A phenylalanine on an exposed loop sits at the heart of this site, with two methionines on a nearby helix and charged residues around the rim. The target is a tautomerase from Xanthomonadales, and the binder is a nanobody. All structures and binding outcomes here come from computation, not measurement.

Target sequence: MPFTRVAIPAGTPQMQKASIARAVHAAMVATIAIPEDDFFQLLSEYQPGDFHFDRSFLGHLRSDQMVVVQITLRRGRSDAMKRNLYENITLHLGRAADIRPEDVFIYLVENDFSDWSVGGGRMSMEIQMQAGSNVRAA

Starting nanobody: QVQLQESGGGLVEAGGSLRLSCLGSGLNFGLYLFGWFRQAPGKEREFVASIEPITGRTNYADSVKGRFTISRDNAKNTVYLQMSSLKPEDTAVYYCAGLSLEDRPVWGQGTQVTVSS

Numbering runs sequentially along each chain and follows no antibody scheme. In the starting model, that phenylalanine, target F113, is surrounded by binder L33, E52, P53, L99 and L101, drawn from all three CDRs. Target M129 lies against binder L33, F37, L99, P105 and W107. Each candidate is built on, and compared with, the best design so far: the incumbent.

Logged S100D in CDR3. Predicted affinity for the target: worsened. Serine and aspartate alike only graze target F113. Elsewhere, binder F47 loses contact with target E126 and binder L101 with target G76, although binder W107 gains a hydrogen bond to the backbone of target G132. The local contacts do not explain the decline. The starting design remains the incumbent.

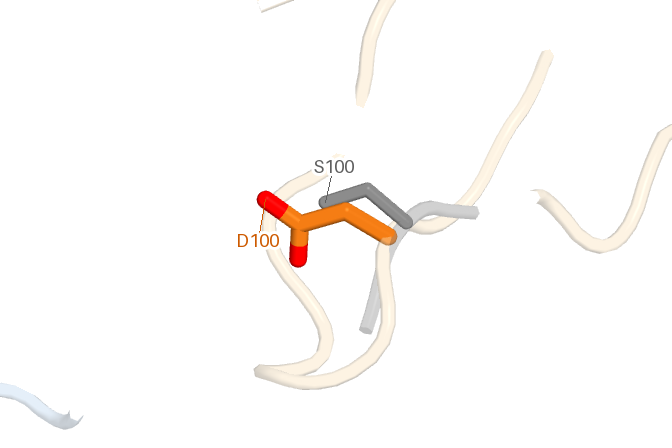
S100D, with no target residue near enough to draw; close-ups show the old side chain in gray, the new in orange and any target residues in blue. In every panel, a dashed line is a polar contact in that particular model; a bond that most other predictions lack is treated as absent in the text.

Following F34Y in CDR1 with S50R and E52T in CDR2, predicted binding is reduced. Position 34 stays at the margin of target M129. Arginine at 50 reaches further than serine, resting on target M125 and forming a salt bridge with E126. Threonine at 52, however, has no stable partner, whereas glutamate lay against target D112 and F113 and hydrogen-bonded to S114 and the F113 backbone. That loss may outweigh the new salt bridge, but the substitutions cannot be separated. None is kept.

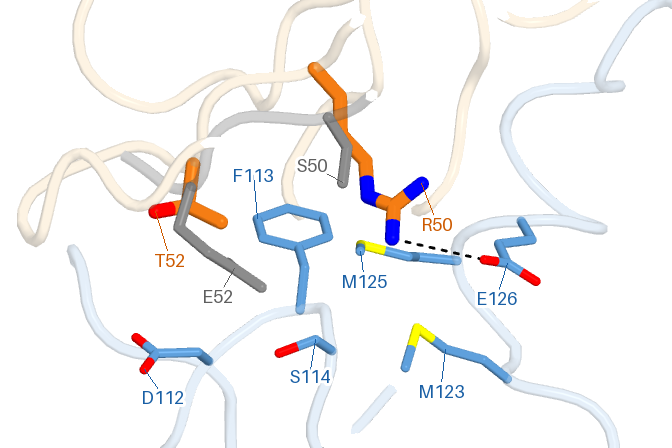
E52T and S50R, with target D112, F113, S114, M123, M125 and E126.

The combined L33A, S100D and D103G change is predicted to help binding. In CDR1, alanine at 33 keeps contact with target F113 but no longer reaches M125 or M129. Position 100 still only brushes F113. In CDR3, glycine at 103 gives up a salt bridge with target R74 and hydrogen bonds to Q128 and the M1 backbone, while removing a negative charge near target D38. Binder R57 now settles against target D112 and hydrogen-bonds to S114. Smaller side chains may let the loops seat differently, though this candidate alone cannot assign credit. All three substitutions are carried forward.

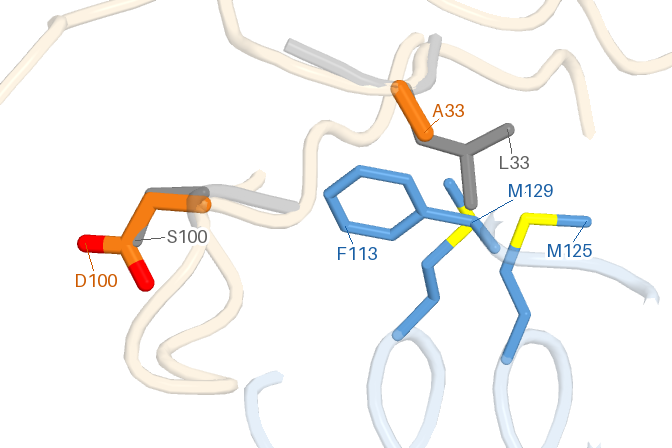
L33A and S100D, with target F113, M125 and M129.

Logged A33V, P53Y and P105V, one in each CDR. Predicted affinity: sharply worsened. In the incumbent, binder A33 and P53 touch target F113, and binder P105 rests on target M129 and G132. The candidate cannot be placed reliably on the target, so its contacts are unknown. Crowding near F113 and the loss of two loop-stiffening prolines are both plausible causes. The incumbent stands.

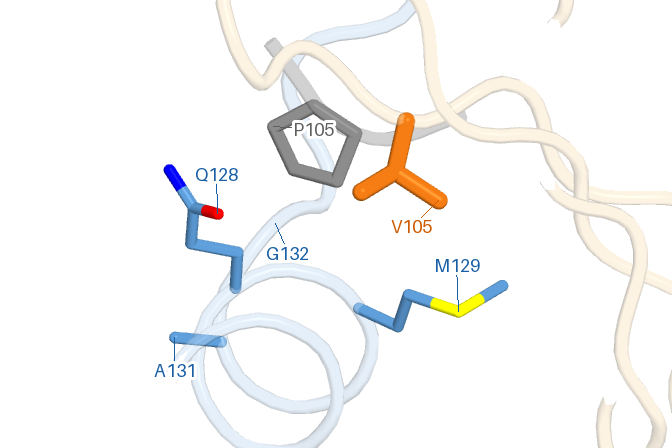
P105V, with target Q128, M129, A131 and G132.

Following R57Y in CDR2, modelled binding is greatly reduced. The incumbent's arginine lies along target D112, forms salt bridges with D112 and D115, and hydrogen-bonds to S114. Tyrosine holds no lasting contact, and binder T55 and L101 slip from target R75 and R77, respectively. A neutral ring seems a poor replacement for a flexible cation beside two aspartates. Arginine stays.

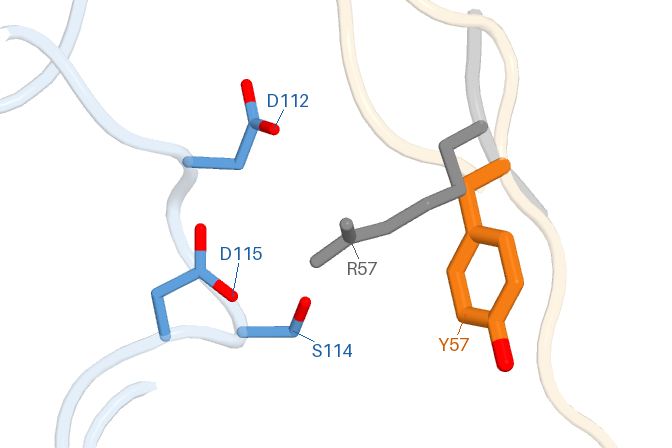
R57Y, with target D112, S114 and D115.

The E52L change in CDR2 is predicted to hurt binding badly. Leucine removes an acid near target D112 and lies against D112, S114 and M125, but gives up glutamate's hydrogen bonds and its contact with F113. Binder R57 also loses its packing against target D112 and its salt bridge with D115. Leucine's shape may fit this spot poorly and disturb the neighbouring arginine. The substitution is dropped.

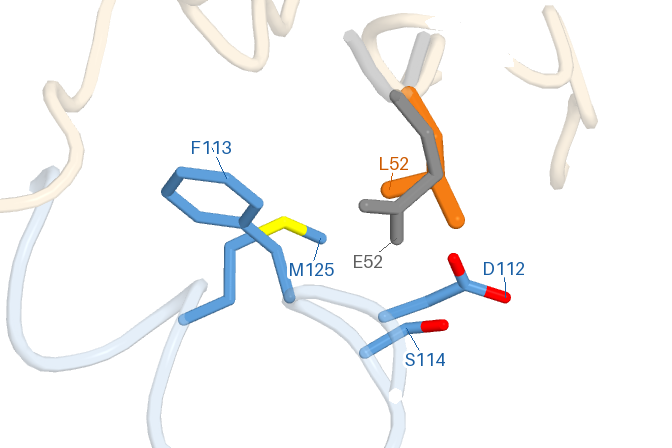
E52L, with target D112, F113, S114 and M125.

Logged R57S. Computed affinity: worsened. Serine keeps none of arginine's contacts with target D112, S114 and D115, and binder T55 and L101 lose touch with target R75 and G76, respectively. A small neutral residue and a large one have now both fallen short, suggesting that charge and reach matter here. R57 is retained.

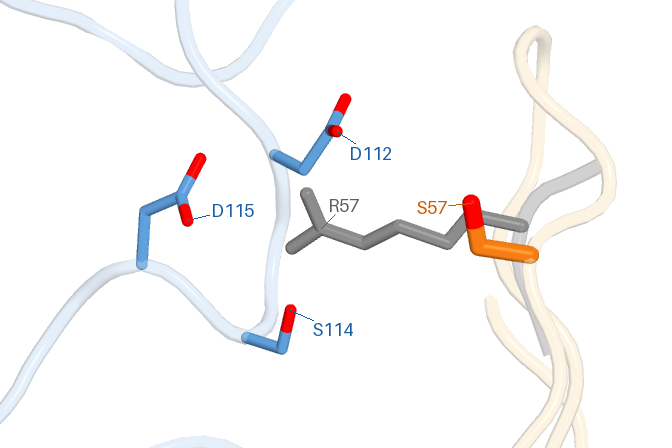
R57S, with target D112, S114 and D115.

Following L99D in CDR3, predicted binding falls steeply. Leucine spans target F113, M125, Q128 and M129, linking the loop and helix portions of the site. With aspartate, no dependable model of the complex emerges. The likely cost is replacing a well-packed nonpolar side chain with a charge that would have to shed water in a largely hydrophobic patch. Leucine stays.

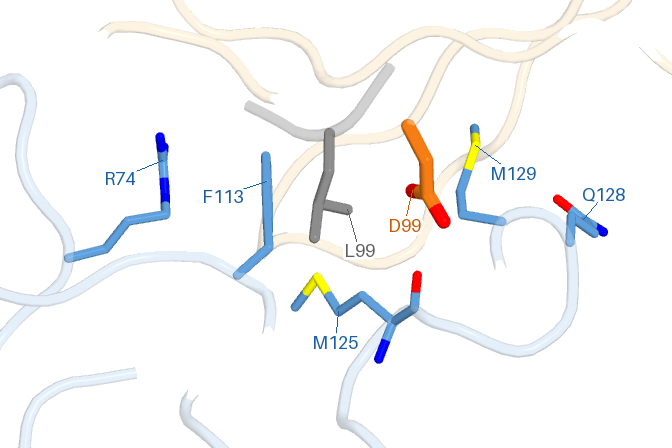
L99D, with target R74, F113, M125, Q128 and M129.

The combined A33Y, A97R and G103S change is expected to hurt binding severely. Before it, binder A33 sits against target F113, while CDR3 residues A97 and G103 just skim target M129 and Q128, respectively. Afterwards, the binding arrangement is too uncertain to read. Each substitution adds bulk, so crowding is possible, but none can be singled out. All are discarded.

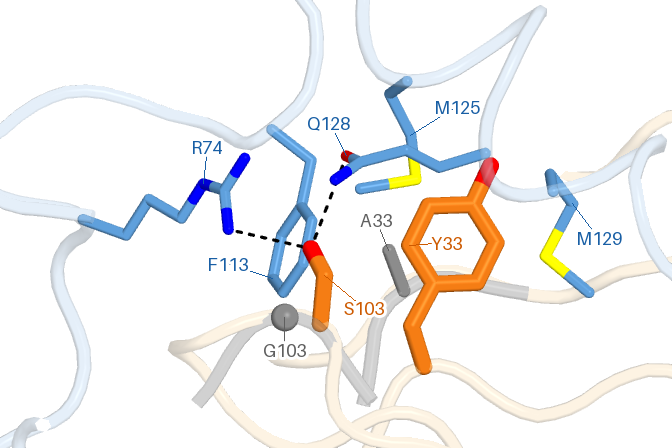
A33Y and G103S, with target R74, F113, M125, Q128 and M129.

Logged G103A. Predicted affinity: much worsened. Glycine lightly touches target Q128, and alanine adds only a glancing contact with R74. Further away, binder L31 leaves target G76, and binder R57 no longer lies against target D112. These small shifts do not readily explain so large a penalty for one methyl group. The incumbent is unchanged.

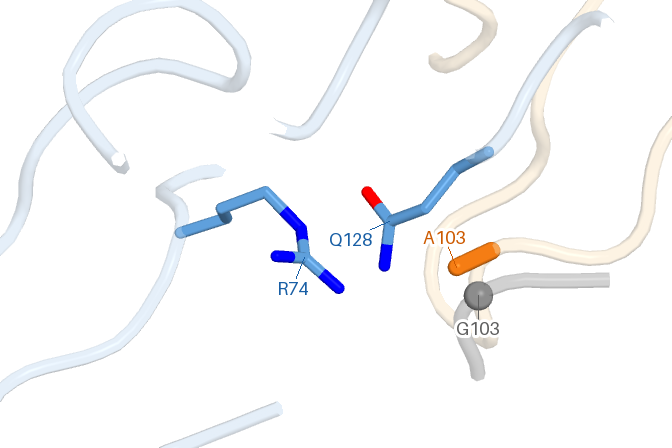
G103A, with target R74 and Q128.

Following A33L, which restores the starting CDR1 residue, modelled binding is strongly reduced. Leucine again reaches target M125 and M129 as well as F113, but binder F47, T55 and R57 lose their packing against target E126, R75 and D112, respectively. This reversal isolates position 33 and supports alanine's part in the earlier gain. The larger side chain may prop the surfaces apart, adding local contact at the expense of the surrounding interface. Alanine stays.

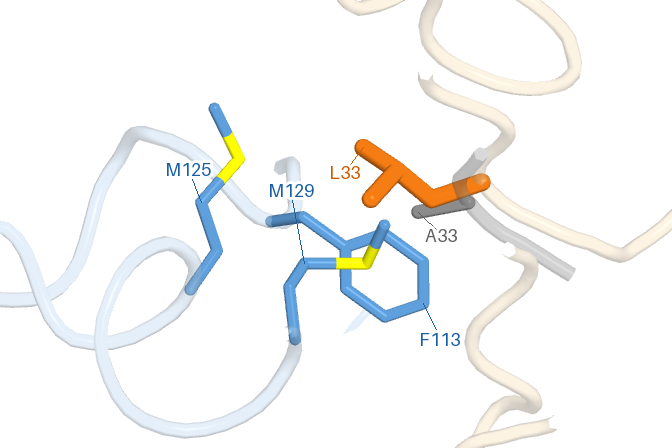
A33L, with target F113, M125 and M129.

The E52V change is predicted to help binding. Valine gives up glutamate's hydrogen bonds, removes its charge from beside target D112, and fits against D112, F113 and M125. Binder T55 now touches and hydrogen-bonds to target D112. Leucine also removed the charge yet fared far worse, so shape probably matters: compact valine preserves both the F113 contact and the interactions of binder R57. This candidate becomes the incumbent.

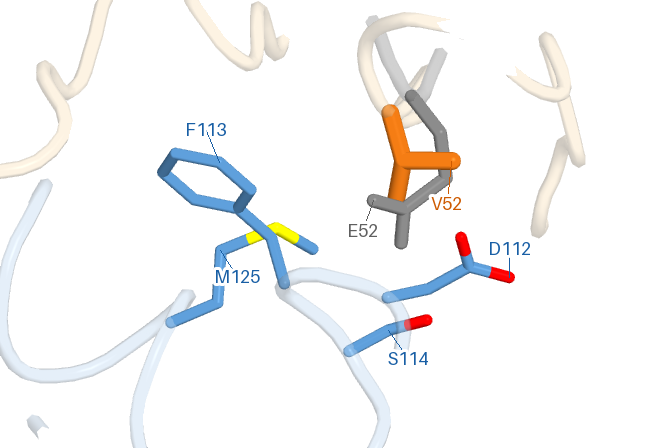
E52V, with target D112, F113, S114 and M125.

Logged D100P in CDR3. Predicted affinity: roughly maintained. Proline, like aspartate, scarcely meets target F113. Binder E102 gains contact with target I34 and a salt bridge with R77, but also approaches the like-charged D38, while binder W107 loses its packing against target G132. These shifts may cancel out. The incumbent keeps D100.

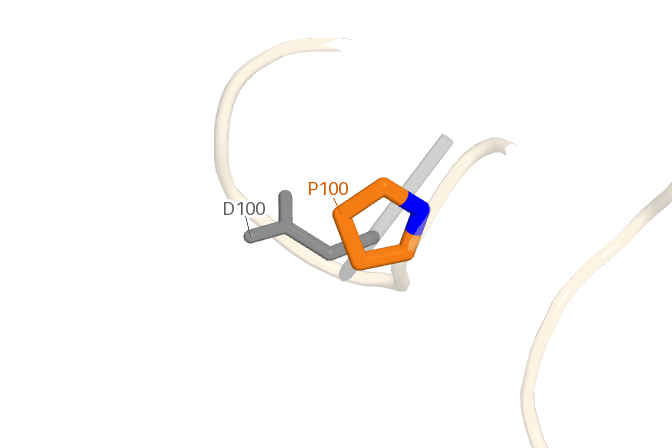
D100P, with no target residue near enough to draw.

Following G103E, computed binding is enhanced. Where glycine offered almost no contact, glutamate hydrogen-bonds to target Q128 and the M1 backbone and lies along P35 and D38. Binder L101 adds a backbone hydrogen bond with target R77. These gains apparently outweigh repulsion from target D38. The starting aspartate had the same hydrogen-bond partners, but glutamate's extra methylene may let it reach them more comfortably. G103E is carried forward.

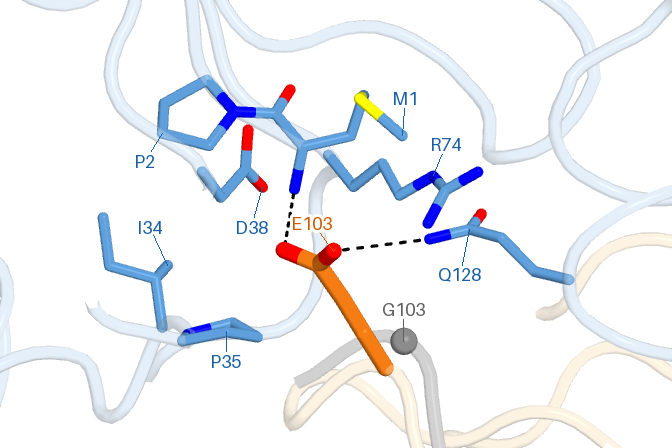
G103E, with target M1, P2, I34, P35, D38, R74 and Q128.

The combined V52R, I54Y and N59Q change in CDR2 is predicted to hurt binding greatly. In the incumbent, binder V52 rests on target D112 and F113, binder I54 meets target R75, and binder N59 only nears target S114. The candidate yields no trustworthy bound structure. A long, charged arginine may not fit valine's space, though the other substitutions could also be responsible. None is adopted.

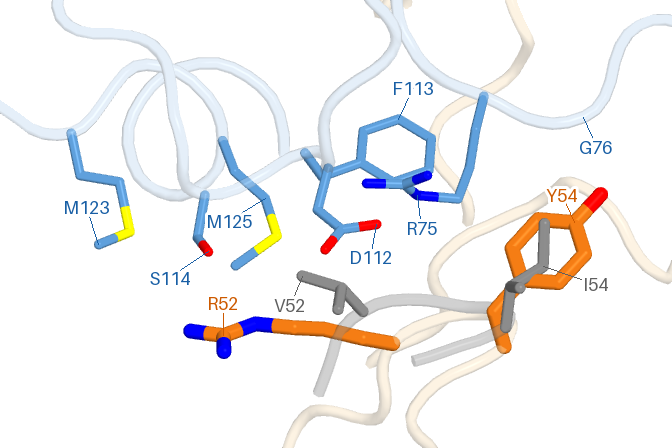
V52R and I54Y, with target R75, G76, D112, F113, S114, M123 and M125.

The best design overall carries L33A, E52V, S100D and D103E relative to the start. Its predicted binding is far better than the starting nanobody's, and its interface is modelled with confidence.

Final sequence: QVQLQESGGGLVEAGGSLRLSCLGSGLNFGLYAFGWFRQAPGKEREFVASIVPITGRTNYADSVKGRFTISRDNAKNTVYLQMSSLKPEDTAVYYCAGLDLEERPVWGQGTQVTVSS

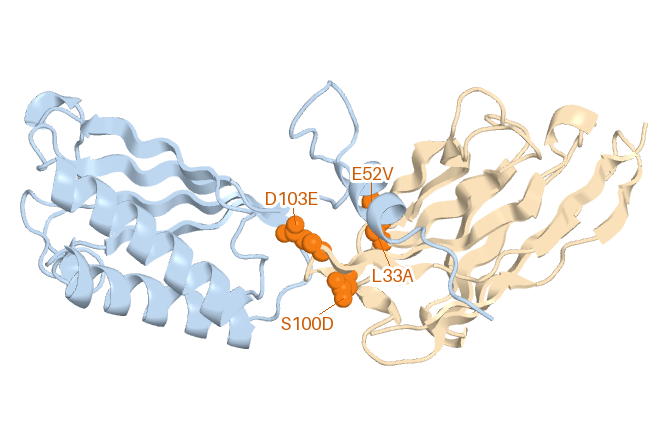
The whole final complex, with the target in pale blue, the binder in pale orange and side chains that differ from the start as orange spheres.

The predictions favor a closely fitted nonpolar surface over target F113, M125 and M129: leucine at binder position 99, a small alanine at 33 and a compact valine at 52. Binder P53 and L101 complete the cover of target F113, while binder F37, P105 and W107 hold the helix around target M129, although none of these is tested alone. At the rim, the models favor long, charged side chains: arginine at 57 for target D112, S114 and D115, and glutamate at 103 for target Q128 and the M1 backbone. Position 100 makes little contact and accepts aspartate or proline about equally.

The predictions argue against leucine at 33 or 52, a neutral residue at 57, an acid at 99 and alanine at 103, and against enlarging several interface side chains at once. Added contact at one position is best judged alongside what the rest of the interface loses.